Designing a nanobody against an antibiotic biosynthesis monooxygenase

The target is an antibiotic biosynthesis monooxygenase from Alphaproteobacteria, and the site lies on its helices and neighbouring strands. The binder is a nanobody, numbered sequentially rather than by an antibody scheme. None of these binders has been made or assayed, so all structures and binding effects are predictions.

Target sequence: MEREGEMLVISGIFRIAPECRDRAFALARDMARASRAEDGCHAYSFYADIEDENVLRIFEEWVSDEALAAHFRTPHMKTFQTGMADLKILSRDVTKYEIAQASAL

Starting nanobody: QVQLVESGGGLVRTGGSLRLSCAASGSFDYIQEAKWYRQAPGLQREWIATIYGVFYIEYASSVEGRFTGSRENEETVYLYLNNLEPEDTAVYYCEVRLWDEDEPYWGQGTQVTVSS

Here is the predicted structure of the unmutated complex.
């Protein structure tokens, strides 16, 4: 089934200092729960890497650039970013993908 | 009530580097979004980069890999310009949207001139 319009996928990797992991997980959990309630959010979850528990992957699906822009203006985004900035995040690599077509397998 | 001052422009040779800054002054809670634009004479203003909140940054393809945005504190947004080319010559502007405000603030611009 082909999805209508332009859909966006966000995929990113956060490497977290071990001493900050529990706090980062709490922030990420709250962020994901709040983000999933937003209009235009089709998916939002953090995943810990099974080979390195200090590595988190974020995976998000957004219906449009407008929905993603609104996401950046939310109170939970402000809380998340300011909270994460207080932690020792060793690296971040986040990419936006514009999806032309998606099909079930 | 809030003023933006861009600085860090100047004359550099091809291949050179500059650091632009956009400093917000006045009373505000949080810079929600900061954008960099540039305008060369006779051309339309070109979007360059958006810094979303604290650490998410998106770049125009024309500058990706050469320019780097950052936030080091709550009042100042930076744009590092590397490997500059004559085509980067322009006035660079920042636009800042503050938390819970609909209208953005603009600076007056800083000139970047890249000589051969």
């Amino acid at each position: 089934m082909e999805r209508e319009g332009e859909m966006l996928v966000i995929s990113g990797i956060f490497r977290i200092a071990p001493e900050c992991r529990d706090r980062a997980f709490a922030l990420a959990r709250d962020m994901a729960r709040a983000s999933r309630a937003e209009d235009g959010c089709h998916a939002y979850s953090f995943y810990a890497d099974i080979e390195d528990e200090n590595v988190l992957r974020i995976f998000e699906e957004w219906v449009s650039d407008e929905a993603l822009a609104a996401h950046f203006r939310t109170p939970h985004m402000k809380t998340f970013q300011t909270g994460m900035a207080d932690l020792k995040i060793l690296s971040r690599d986040v990419t936006k993908y514009e999806i032309a077509q998606a099909s079930a397998l | 009530q809030v003023q933006l001052v861009e600085s860090g422009g100047g004359l550099v040779r091809t291949g050179g580097s500059l650091r632009l800054s956009c400093a917000a002054s006045g009373s505000f809670d949080y810079i929600q979004e900061a954008k960099w634009y540039r305008q060369a004479p006779g051309l339309q203003r070109e979007w360059i980069a958006t810094i979303y909140g604290v650490f998410y940054i998106e770049y125009a393809s024309s500058v990706e890999g050469r320019f780097t945005g950052s936030r080091e504190n709550e009042e100042t947004v930076y744009l590092y310009l590397n490997n500059l080319e004559p085509e980067d010559t322009a006035v660079y502007y920042c636009e800042v949207r503050l938390w819970d405000e609909d209208e953005p603030y603009w600076g007056q611009g800083t000139q970047v001139t890249v000589s051969s």

At the outset, the binder's CDR1 and CDR3 loops lie against the target's helical Arg73 and Lys78, while CDR2 reaches Phe72, Gln81 and strand residues such as Phe14. Each step makes replacements in the incumbent, the best design so far.

1. Gly53Pro/Phe55Trp alters CDR2, where Gly53 grazes target Gln81 and Phe55 rests on target Phe14, Gln81, Met84 and Arg92. Should the binder carry both, its affinity is predicted to rise, and this design becomes the incumbent. The binder repositions: Pro53 meets target Phe72 and Met77, and Trp55 meets Phe14, Phe46, Ile58, Phe80 and Val94. Proline may stiffen the loop while the larger ring fills a hydrophobic pocket, though their contributions cannot be separated.

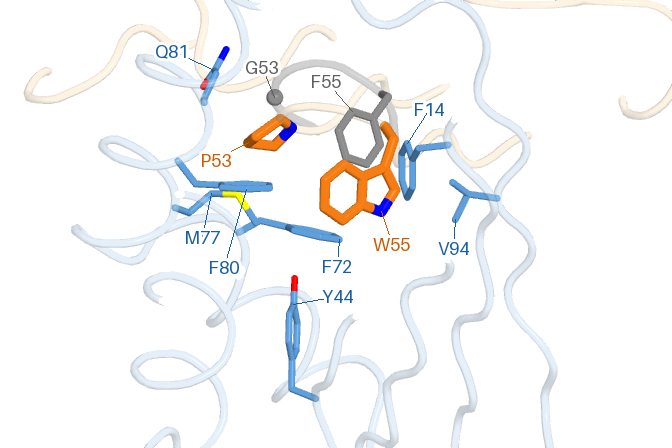
Gly53Pro/Phe55Trp near target Phe14, Phe72, Met77 and Phe80, with the old binder laid onto the new pose, old side chains gray, new ones orange and target residues blue. Throughout, dashed lines are the polar contacts of just the one model drawn; the description keeps to bonds found in a majority of the models.

2. Tyr30Phe removes a hydroxyl from a CDR1 ring lying on target Gln81, Thr82 and Ala85. It appears to have little effect on predicted binding, and the incumbent stays. Phenylalanine keeps all three partners, suggesting that the hydroxyl contributes little.

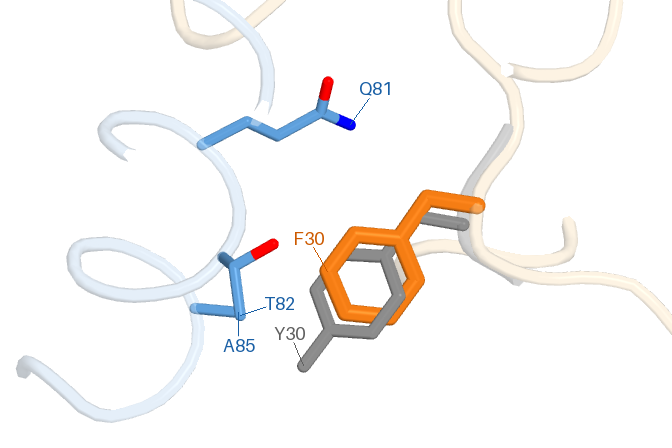
Tyr30Phe beside target Gln81, Thr82 and Ala85.

3. Asp29Trp/Pro53Phe/Val54His replaces a salt bridge to target Lys78, the proline on Phe72 and Met77, and a valine on Phe80 and Gln81. In comparison to the incumbent, this binder shows a large loss of predicted affinity and is dropped. No reliable binding arrangement emerges. Lost charge pairing or crowding by three bigger side chains could be responsible.

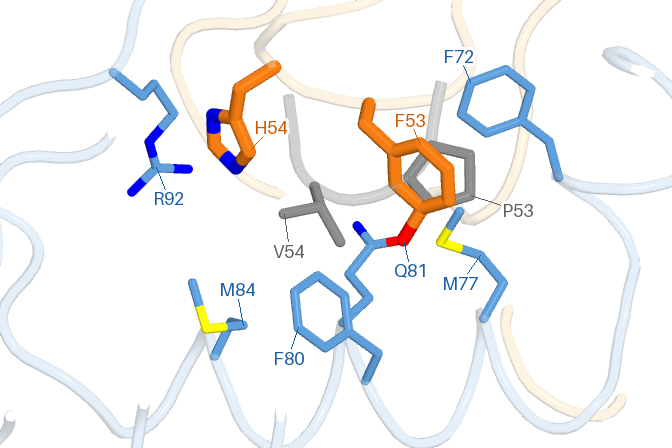
Pro53Phe and Val54His among target Phe72, Met77, Phe80 and Gln81.

4. Ile31Arg/Val54Pro changes two residues that hydrogen-bond through the backbone, Ile31 with target Gln81 and Val54 with target Arg92. Compared with the incumbent, the pair produces far looser modelled binding and is discarded. The binder cannot be placed with confidence. Proline lacks an amide hydrogen and may distort CDR2, but the arginine could also be at fault.

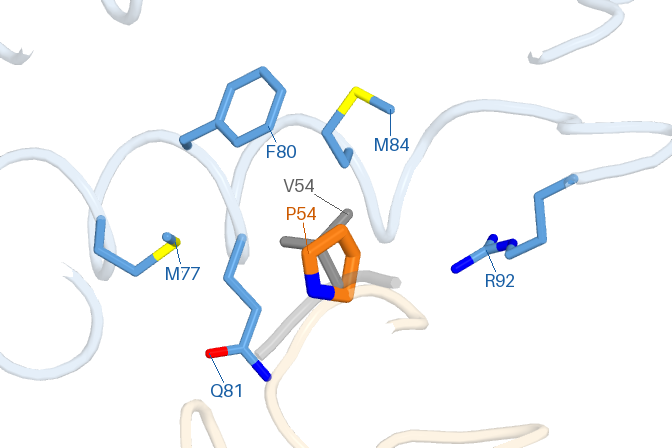
Val54Pro, laid onto the earlier pose, near target Phe80, Gln81 and Arg92.

5. Tyr30Gly/Tyr52Ile removes the CDR1 ring on target Gln81, Thr82 and Ala85 and a CDR2 ring on target Phe72. It weakens predicted binding and is not kept. Gly30 makes no lasting contact. Ile52 still touches Phe72, but the binder's Pro53 leaves Phe72 and Met77, and its Ile31 loses the bond to Gln81. Either smaller residue might loosen the fit.

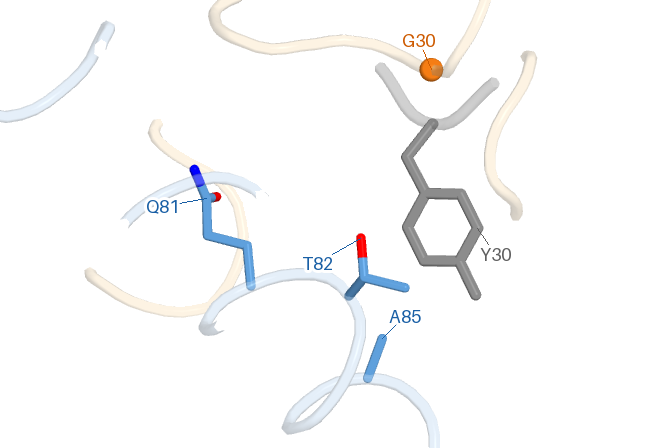
Tyr30Gly beside target Gln81, Thr82 and Ala85.

6. Asp29Glu/Tyr52Asp/Trp99Val alters the partners of target Lys78 and Phe72, along with a CDR3 tryptophan that lies on target Arg73, Met77 and Lys78 and hydrogen-bonds to Gln81. Carrying these, the binder forms an interaction predicted to be much weaker than the incumbent's, so they are set aside. There is no trustworthy pose to inspect. Plausibly, aspartate suits a phenyl neighbour poorly and valine covers too little of the helix.

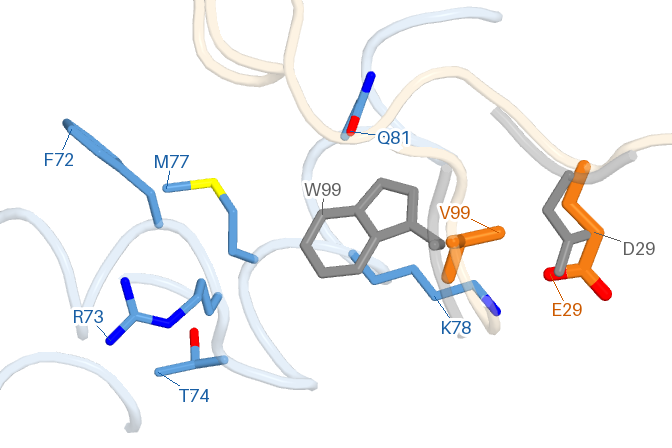
Trp99Val and Asp29Glu, laid onto the earlier pose, near target Arg73, Met77, Lys78 and Gln81.

7. Tyr52Glu/Glu58Arg replaces the ring on target Phe72 and the CDR2 glutamate paired with target Lys96. Should the binder carry both, its affinity is expected to fall sharply, and the incumbent remains. Glu52 still meets Phe72, Arg58 finds no stable partner, and the binder's Ile31 and Gln32 lose hydrogen bonds to the target backbone or side chains. A charge against a nonpolar ring and a reversed charge near lysine are both likely costs.

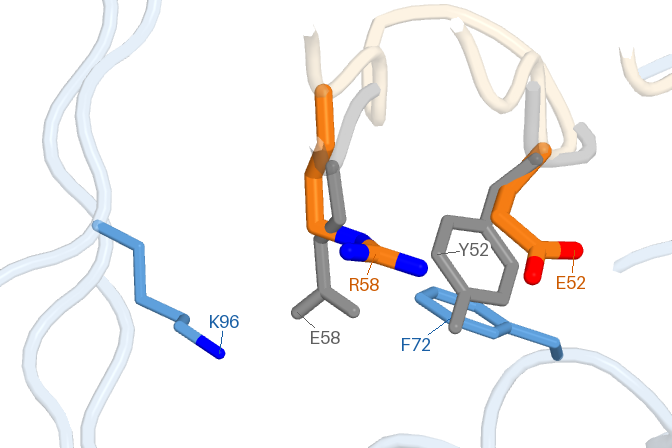
Tyr52Glu/Glu58Arg with target Phe72 and Lys96.

8. Tyr30Ser/Trp99Gln puts smaller polar groups in place of two rings, which together cover the target from Arg73 to Ala85. The pair appears to impair predicted binding severely and is rejected. Ser30 only brushes target Gln81, Gln99 keeps just Lys78, and the binder's framework Glu74 loses its hydrogen bond to Gln81. Reduced packing along the helix is the probable cause.

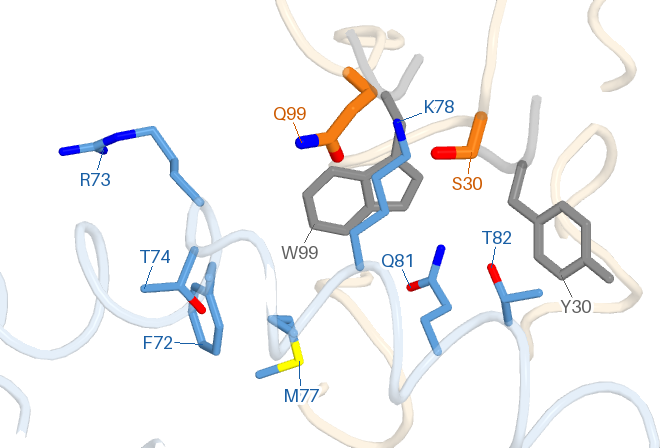
Tyr30Ser/Trp99Gln near target Arg73, Met77, Lys78, Gln81 and Thr82.

9. Tyr30Phe/Trp55Leu/Trp99Phe trims the ring on target Thr82, the tryptophan in the pocket by Phe14 and the tryptophan on Met77. Against the incumbent, this binder shows a steep loss of computed affinity and goes no further. Its placement is uncertain. Since Tyr30Phe alone is neutral, suspicion falls on shrinking one or both tryptophans, even to other hydrophobic residues.

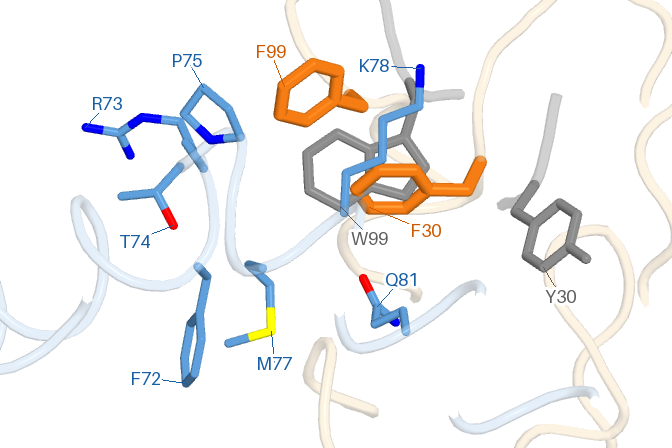
Trp99Phe and Tyr30Phe near target Arg73, Met77, Lys78 and Gln81.

10. Tyr52Ile, now on its own, replaces the ring on target Phe72. Compared with the incumbent, it produces looser predicted binding and is not adopted. Ile52 keeps that contact, but the binder's Pro53 loses it, and its Tyr30 and Ile31 disengage from target Gln81. A branched side chain may seat the loops less well than a flat ring, which could also account for the loss in step 5.

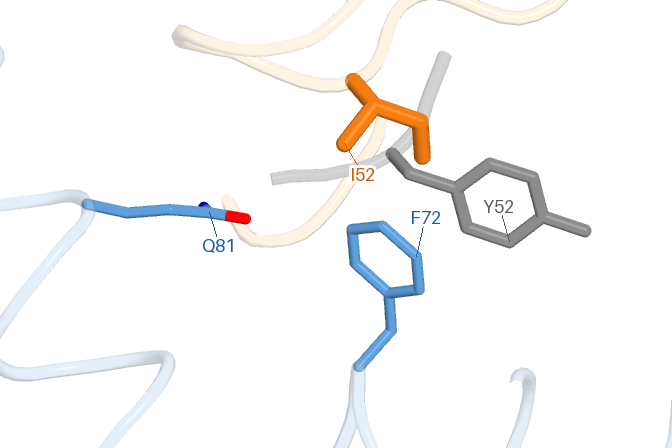
Tyr52Ile with target Phe72 and Gln81.

11. Val54Met lengthens a CDR2 residue that touches target Phe80 and Gln81 and bonds through the backbone with Arg92. It has essentially no effect on predicted binding, so the incumbent holds. Met54 lies on target Met77 and Phe80 without the Arg92 bond, and gains and losses seem to balance.

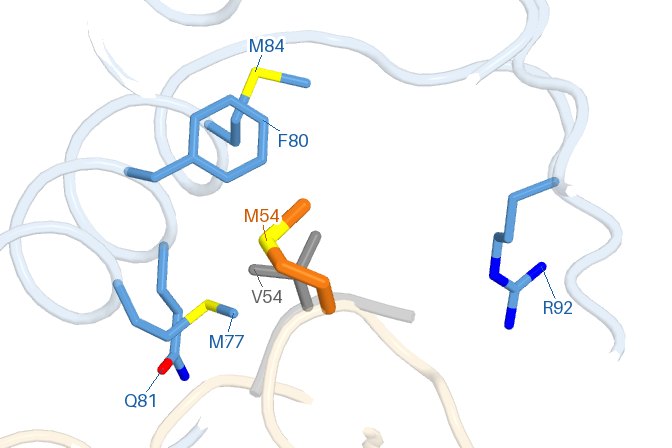
Val54Met among target Met77, Phe80, Gln81 and Arg92.

12. Tyr30Phe/Tyr52His/Val54Met changes the residues on target Thr82, Phe72 and Phe80, respectively. Carrying all three, the binder forms an interaction predicted to be stronger than the incumbent's, and takes its place. Phe30 and His52 keep their predecessors' partners, while Met54 lies on target Phe80, Gln81 and Met84. Histidine preserves a flat ring in less space. The other two replacements are neutral singly, but histidine is never tried alone, so the gain may need the combination.

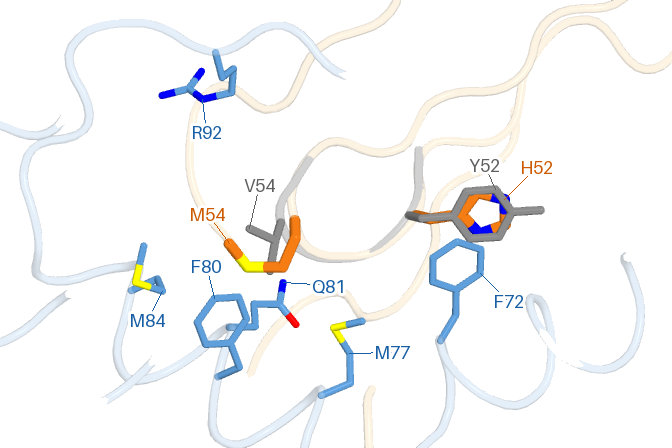
Val54Met and Tyr52His near target Phe72, Phe80, Gln81 and Met84.

13. Trp99Tyr changes the CDR3 ring that spans target Arg73, Met77 and Lys78 and hydrogen-bonds to Gln81. Should the binder carry it, predicted affinity falls a long way, so tryptophan stays. The binder shifts, and Tyr99 retains only Lys78. This single replacement suggests that the indole's breadth and hydrogen-bond geometry matter, consistent with the losses in variants carrying valine, glutamine or phenylalanine here.

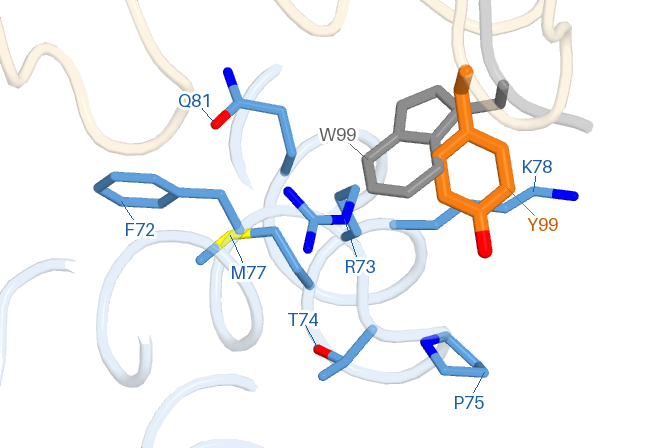
Trp99Tyr near target Arg73, Met77, Lys78 and Gln81.

14. Pro53Met/Arg97Glu replaces the proline on target Phe72 and Met77 and a CDR3 arginine close to the like charge of target Arg73. The pair appears to impair modelled binding and is not retained. Glu97 forms a salt bridge with Arg73 and Met53 adds target Gln81, but the pose moves and the binder's Ile31 loses its Gln81 bond. Lost loop rigidity may outweigh the new contacts, although neither replacement is isolated.

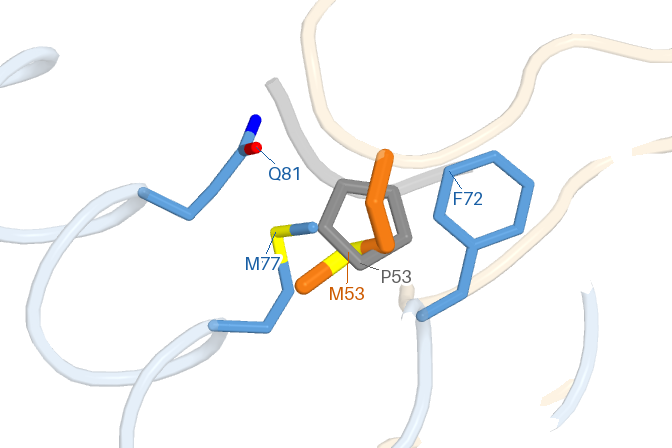
Pro53Met with target Phe72, Met77 and Gln81.

15. Asp100Gln neutralizes a CDR3 residue that forms a salt bridge with target Lys78. In comparison to the incumbent, the binder shows a large loss of predicted affinity, so aspartate stays. Gln100 holds no persistent contact, the binder moves, and its Ile31 and Gln32 lose their bonds to target Gln81 and Phe72. The charge pair probably anchors the whole arrangement.

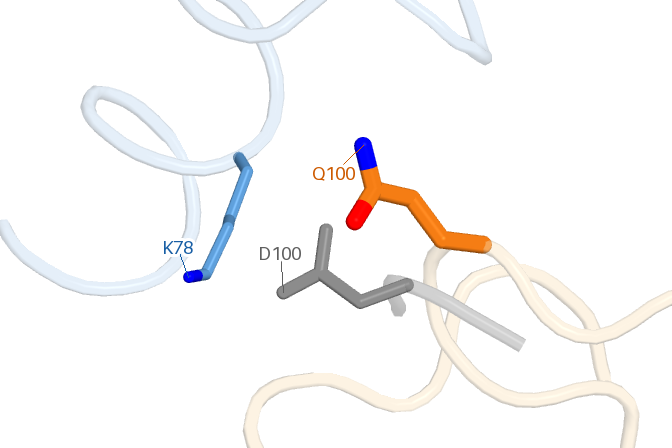
Asp100Gln beside target Lys78.

16. Phe30Leu replaces the CDR1 ring on target Gln81, Thr82 and Ala85. Compared with the incumbent, it produces tighter predicted binding and is carried forward. Leu30 keeps Gln81 and Thr82, the binder's Tyr56 gains target Met77, and its Arg97 is no longer close to target Arg73. A more compact hydrophobic group may let the binder settle better.

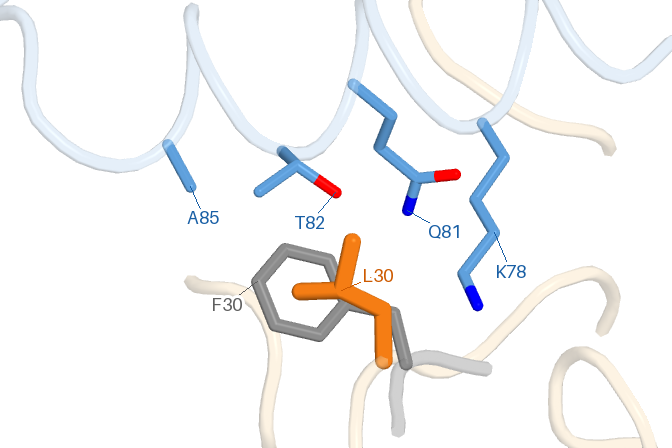
Phe30Leu near target Lys78, Gln81, Thr82 and Ala85.

The best design overall carries Tyr30Leu/Tyr52His/Gly53Pro/Val54Met/Phe55Trp. It is predicted to bind far better than the starting nanobody, with a confidently modelled interface.

Final nanobody: QVQLVESGGGLVRTGGSLRLSCAASGSFDLIQEAKWYRQAPGLQREWIATIHPMWYIEYASSVEGRFTGSRENEETVYLYLNNLEPEDTAVYYCEVRLWDEDEPYWGQGTQVTVSS

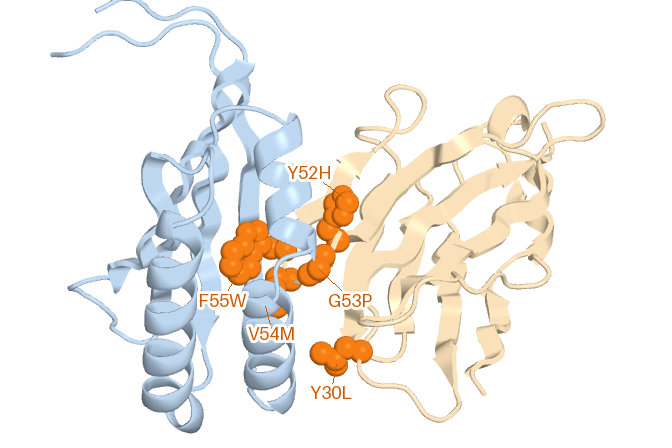
The final complex, with the target pale blue, the binder pale orange and side chains differing from the start as orange spheres.

For this target, the predictions favor a largely hydrophobic CDR2: a flat ring such as histidine at 52 against target Phe72, proline at 53, methionine at 54 on Phe80 and Met84, and tryptophan at 55 in the pocket of Phe14, Phe46, Ile58, Phe80 and Val94. The binder's Tyr56, never varied, packs nearby and hydrogen-bonds to target Tyr44, Glu60 and His71.

Along the target's helix, they favor leucine at binder position 30, tryptophan at 99 and aspartate at 100, which shares target Lys78 with the binder's Asp29. The clearest things to avoid are shrinking Trp99, neutralizing Asp100 and placing isoleucine at 52. Acids at 52, very small residues at 30 and the loss of Pro53, Trp55 or Glu58 also accompany weaker predicted binding, though only in combination with other replacements.